Side-chain swaps in a minibinder against a colicin-like immunity protein

The target is the self-protective colicin-like immunity protein from Actinomycetes.

Target sequence: MSESSGEQWLREGACQSIQKYRAGKITLRSLVNDLSSIFLELEELPYGEELRSQWWELEQIYAVALDRGYLHELPRQDELDIQETLDVLERLLS

Starting binder sequence: SIEDIRREILETISALEKLLPKVKDPEDREALTFLIEFLSRYYVALGSGGVTARELQHVFIDIGIAKRQIPRIAEKQ

In silico complex, binder last:
Amino acid sequence: MSESSGEQWLREGACQSIQKYRAGKITLRSLVNDLSSIFLELEELPYGEELRSQWWELEQIYAVALDRGYLHELPRQDELDIQETLDVLERLLS
Amino acid sequence: SIEDIRREILETISALEKLLPKVKDPEDREALTFLIEFLSRYYVALGSGGVTARELQHVFIDIGIAKRQIPRIAEKQ
């Protein structure tokens, strides 16, 4: 049973933003903003809370890097945490 | 209280918006724009009542970060 066309569009949009980030075409800040808007629209779905939880992981990595002044060069662990979070998000959105 | 948090968000946004026209460094401008956009969205969400306690904790962290960025960036100008 397929989801609504609106839900499908939002899921595809989120995946597109993730792909752009992995390709280096958008910044982490842009990704966090894109996903914030999309996941707000998906919040009522069964997986919506998990989407928001993963989004907060990304947002906090960005915000801490901004605060501590290493936004240009994220620690290796932050890079790994981002990739793990994106892997989870792609599974939730698939 | 939620009203106190919303007021603090507005004050923080106002300070960020007053600073933004003075900032020339593209990265600093992007950081300020991000903070304004996020805090604005959360200001609306708090008004609608859909924010969890954990999300509120994250909002407090972001307000703190924004308040620290203001003097740091202002000193560069």
């Amino acid at each position: 049973m397929s989801e609504s066309s609106g839900e499908q569009w939002l899921r595809e949009g989120a995946c597109q933003s993730i792909q752009k980030y992995r390709a280096g075409k958008i910044t982490l800040r842009s990704l966090v903003n894109d996903l914030s808007s999309i996941f707000l629209e998906l919040e009522e779905l069964p997986y919506g809370e998990e989407l928001r939880s993963q989004w907060w992981e990304l947002e906090q990595i960005y915000a801490v890097a901004l605060d501590r002044g290493y936004l240009h060069e994220l620690p290796r662990q932050d890079e790994l945490d981002i990739q793990e979070t994106l892997d989870v998000l792609e599974r939730l959105l698939s | 209280s939620i009203e106190d948090i919303r007021r603090e968000i507005l004050e923080t946004i106002s300070a960020l918006e007053k600073l933004l026209p003075k900032v020339k460094d593209p990265e600093d401008r992007e950081a300020l724009t991000f903070l304004i956009e996020f805090l604005s969205r959360y200001y609306v969400a708090l008004g609608s009542g859909g924010v969890t306690a954990r999300e509120l904790q994250h909002v407090f962290i972001d307000i703190g970060i924004a308040k620290r960025q203001i003097p740091r960036i202002a000193e560069k100008q």

All structures and binding effects described here are model predictions, and experiments might show something different.

The first variant makes the swap D62H in the binder's third helix, where the aspartate lies near the like charge of target E59. It is predicted to bind worse than the start. The model cannot place it reliably, so why removing an apparent repulsion fails to help is unclear.

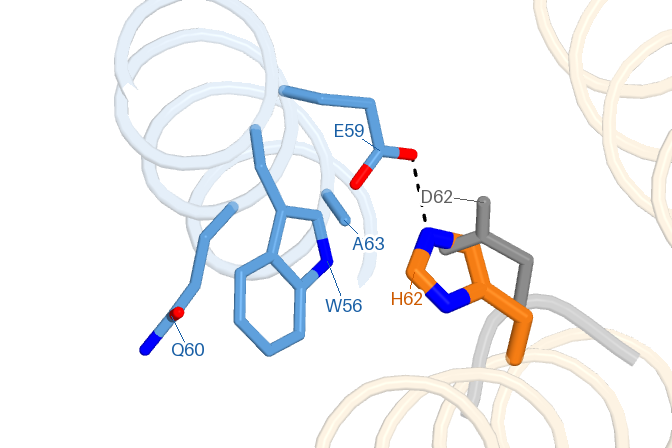
D62H, with the old side chain in gray, the new one in orange, and target W56, E59, Q60 and A63 in blue. Only one of the repeated predictions is pictured each time, with dashes for its possible hydrogen bonds; the discussion ignores those that don't recur across predictions.

In the binder's second helix, E30Y replaces a glutamate resting against target R29. This variant scores below the start. Its contacts are uncertain, but losing a negative charge beside an arginine is a plausible cost.

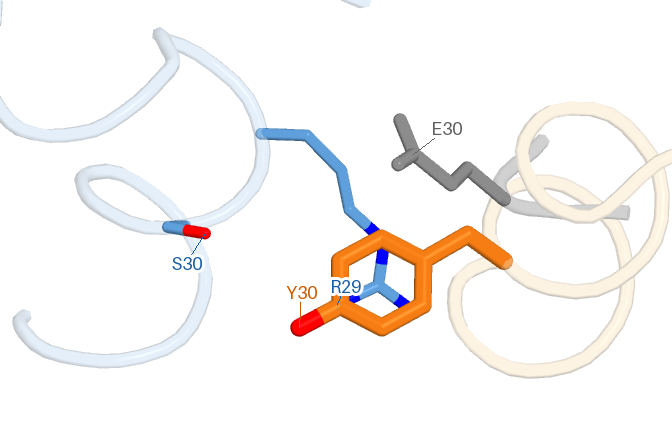
E30Y beside target R29 and S30.

F38Y/R41N alters a phenylalanine lying against target W55 and W56 and an arginine that hydrogen-bonds to target S36 and S37. The calculation disfavors the pair relative to the start. No dependable structure emerges, though burying a hydroxyl or shortening the hydrogen-bond donor could be responsible.

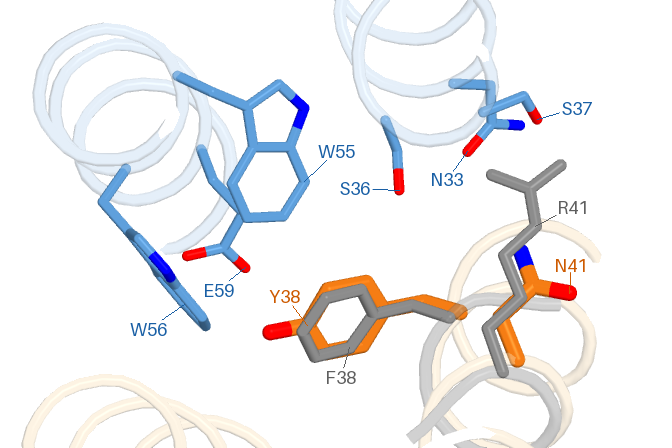
F38Y/R41N near target S36, S37, W55 and W56.

R41E/I65M reverses the charge of that same arginine and replaces an isoleucine touching target A63 and D67. Together the swaps are expected to hurt. The new arrangement is unresolved, but an added acid may sit poorly on this largely acidic target.

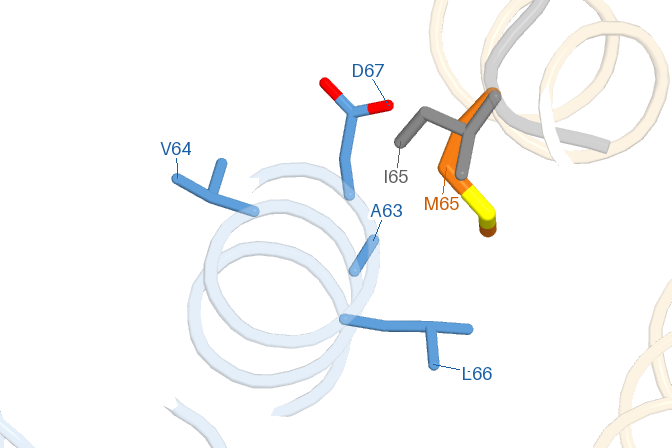
I65M with target A63, V64, L66 and D67.

In the third helix, E55K/Q69L changes a glutamate that forms a salt bridge with target R52 and touches W56, along with a glutamine beside target L66. The variant is predicted to bind worse than the start. Lysine facing arginine suggests repulsion, although there is no trustworthy geometry to confirm it.

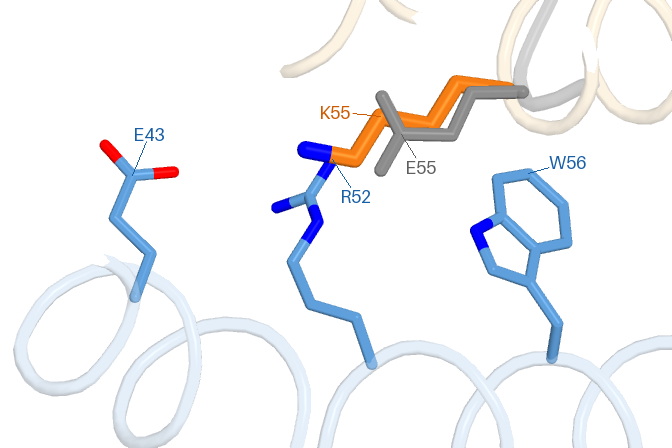
E55K laid onto the earlier design's pose, near target E43, R52 and W56.

L35Y/R68E replaces a leucine contacting target L66 and an arginine paired with target D67. This combination is predicted to destabilize the complex. Its placement is uncertain, and either the bulkier ring or a glutamate facing the aspartate could be at fault.

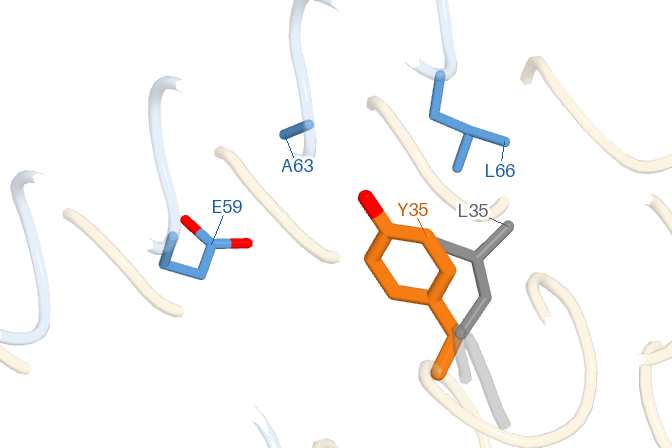
L35Y with target E59, A63 and L66.

H58L/V59W changes neighbors in the third helix: the histidine lies against target W56 and Q60, while the valine only grazes that tryptophan. The pair scores below the start, which remains the running best. Without a reliable structure, lost polarity and added bulk are only guesses at the cause.

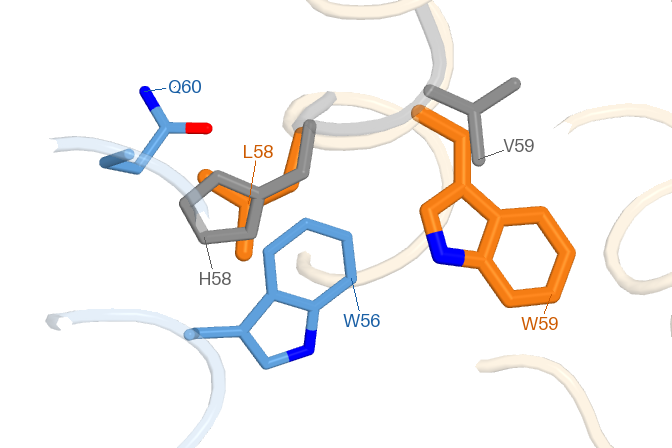
H58L/V59W beside target W56 and Q60.

Y42R replaces a second-helix tyrosine resting on target W56. It is predicted to bind far better and becomes the running best. The arginine keeps the tryptophan contact and adds a salt bridge to target E59, so it probably suits a spot where an aromatic ring adjoins an acid. Nearby, binder E37 pairs with target R29 and binder F34 shifts from target N33 toward E59 and A63, while binder F38 and R41 each give up a contact.

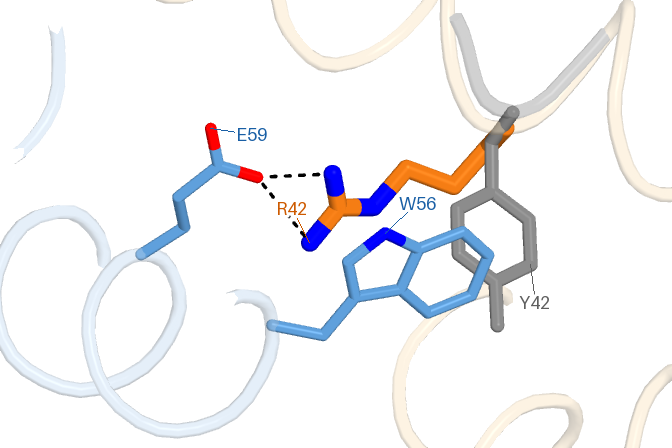
Y42R at target W56 and E59, with the old binder laid onto the new pose.

With R42 carried forward, E27S/I65K changes a glutamate hydrogen-bonded to target H72 and the isoleucine lying across target A63, V64 and D67. The variant scores far below the running best. Its contacts cannot be read with confidence, but a charge on the small nonpolar patch may be costly, as may the shorter side chain at binder position 27.

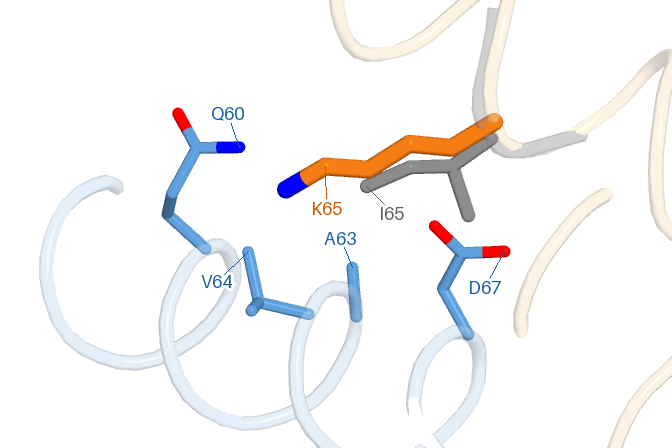
I65K laid onto the earlier design's pose, near target Q60, A63, V64 and D67.

L35N/H58P replaces the leucine against target L66 and the histidine that now touches target E57 and hydrogen-bonds to Q60. The calculation strongly disfavors it and settles on no clear arrangement. Proline probably disturbs the third helix, and asparagine is a poor partner for a leucine.

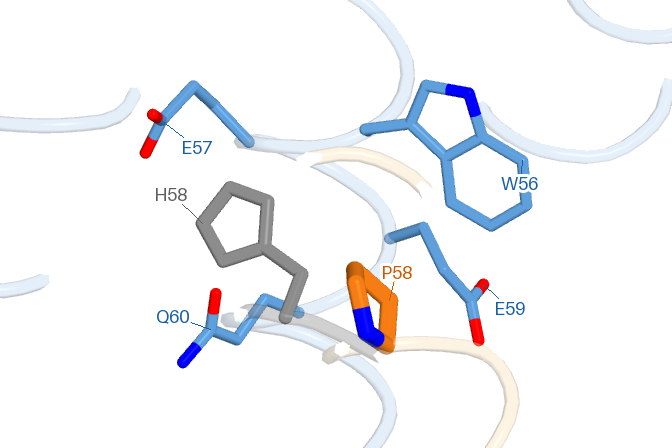
H58P with target W56, E57, E59 and Q60.

R41W/R42V exchanges two arginines that both pair with target E59, the first also touching target S36 and W55, the second W56. The swaps are expected to hurt greatly. Binder W41 lies against target R52 and W56, while V42 makes no lasting contact. Leaving target E59 without either positive partner is the likely cost.

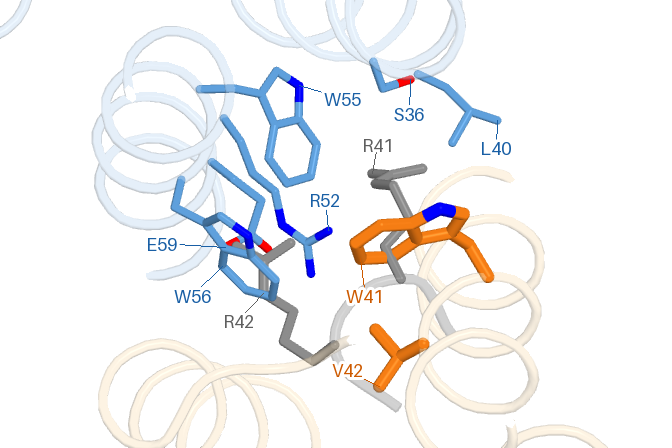
R41W/R42V among target S36, R52, W55, W56 and E59.

F38P/I61F alters the phenylalanine now resting on target E59 and A63 and an isoleucine that just brushes target Q60. Predicted binding is far worse than for the running best. The bound structure is uncertain, but proline, which lacks a backbone hydrogen-bond donor, may disrupt the second helix.

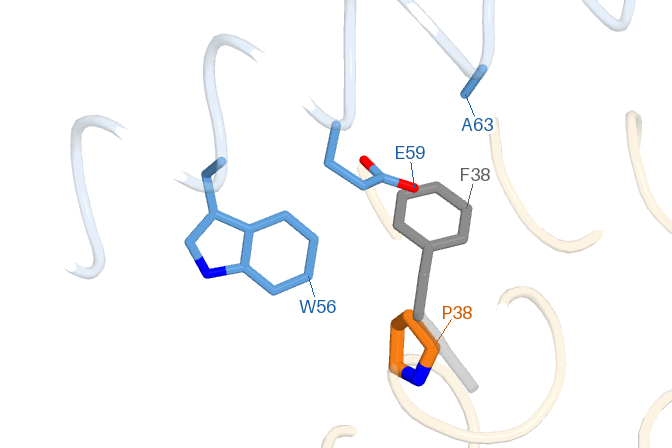
F38P near target W56, E59 and A63.

R41F/S48K replaces the arginine touching target S36, W55 and E59, plus a serine with no stable target contact. This variant is predicted to stabilize the complex and becomes the running best. Binder F41 settles against target S36, L40 and W55, and K48 forms a salt bridge with target E43. Elsewhere, binder E30 pairs with target R29, while binder E27 and L35 let go of target H72 and L66. A ring may suit this partly nonpolar patch as long as binder R42 remains to pair with target E59, although either swap could supply the gain.

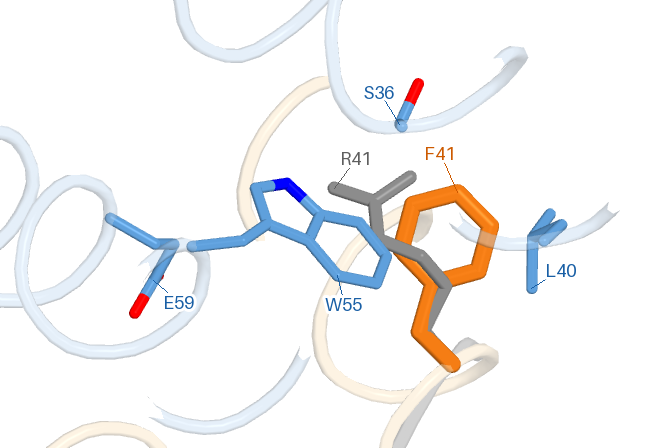
R41F with target S36, L40, W55 and E59.

On that background, I61E puts an acid in place of the isoleucine touching target Q60. It scores about level with the running best and is not kept. The glutamate hydrogen-bonds to target Q60, but binder D62 loses its own bond to that residue. With other hydrogen bonds also coming and going, the changes may simply cancel.

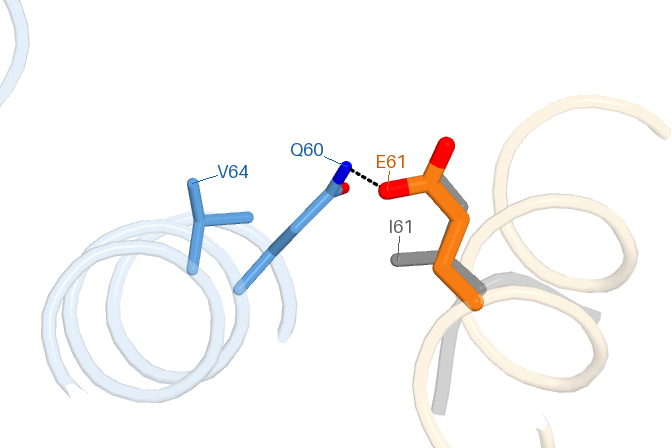
I61E beside target Q60 and V64.

E30D/F38L shortens the glutamate paired with target R29 and replaces the phenylalanine now touching target V32, W55 and E59. The calculation favors this variant, making it the running best. Binder D30 keeps the salt bridge, L38 touches only target E59, and binder K48 now reaches target E44 as well. The repulsion between binder D62 and target E59 disappears, though so does the bridge from binder E37 to target R29. Smaller side chains may let the helices seat better, but neither swap is tested alone.

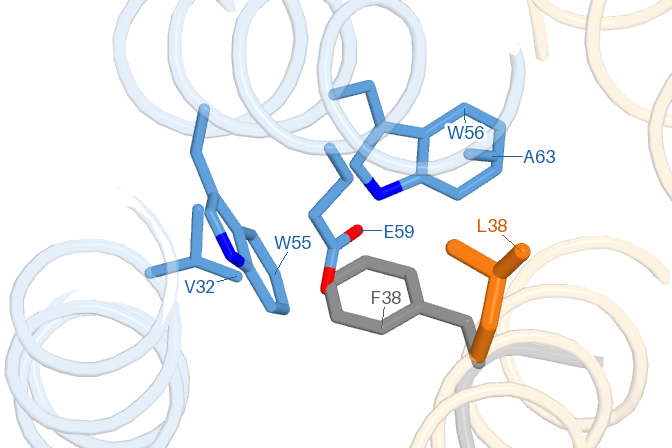
F38L among target V32, W55, W56, E59 and A63.

E37Q/D62I changes a glutamate that skims target N33 and S36 and the aspartate hydrogen-bonded to target Q60. Predicted binding is essentially unchanged, so the running best stands. Binder Q37 gains a hydrogen bond to target S36, while I62 gives up the one to Q60 and only grazes target A63, perhaps an even trade.

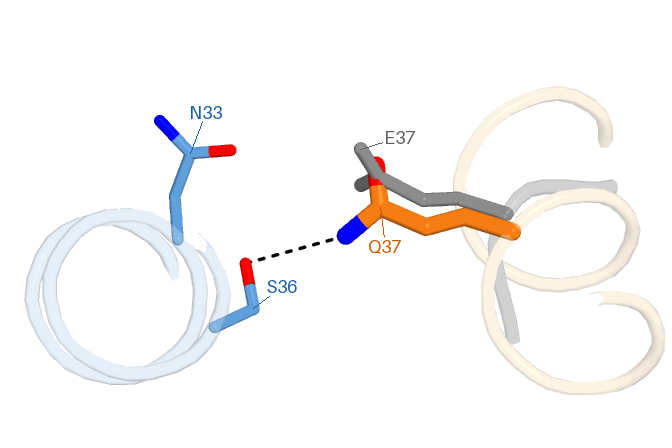
E37Q beside target N33 and S36.

The best design overall carries E30D/F38L/R41F/Y42R/S48K and is predicted to bind far better than the start.

Its sequence is: SIEDIRREILETISALEKLLPKVKDPEDRDALTFLIELLSFRYVALGKGGVTARELQHVFIDIGIAKRQIPRIAEKQ

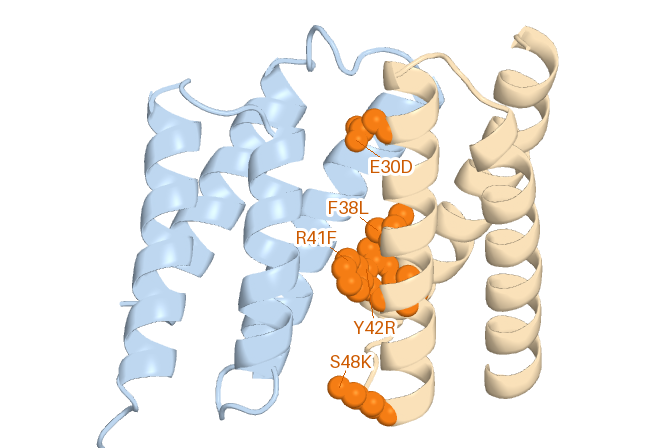
The whole final complex, with the target in pale blue, the binder in pale orange, and side chains that differ from the start as orange spheres.

Against this target, the predictions favor two helices that cover target W55 and W56 and match the surrounding charges. The clearest preference is for arginine at binder position 42, touching target W56 and pairing with E59. Along the same helix, with support only from paired swaps, they favor phenylalanine at 41 against target L40 and W55, lysine at 48 toward target E43 and E44, leucine at 38, and aspartate at 30 facing target R29. Binder A31 and F34, never varied, add packing around target Y62, A63 and L66.

On the binder's third helix, the predictions favor keeping an acid at 55 for target R52, histidine at 58 against target W56 and Q60, isoleucine at 65 over target A63 and V64, and arginines at 68 and 72 for target D67. Binder positions 37 and 61 appear to tolerate some change, and 62 gives mixed results. The calculations disfavor variants that put proline in these helices, reverse a paired charge, bring a charge to position 65, or leave target E59 without a positive partner.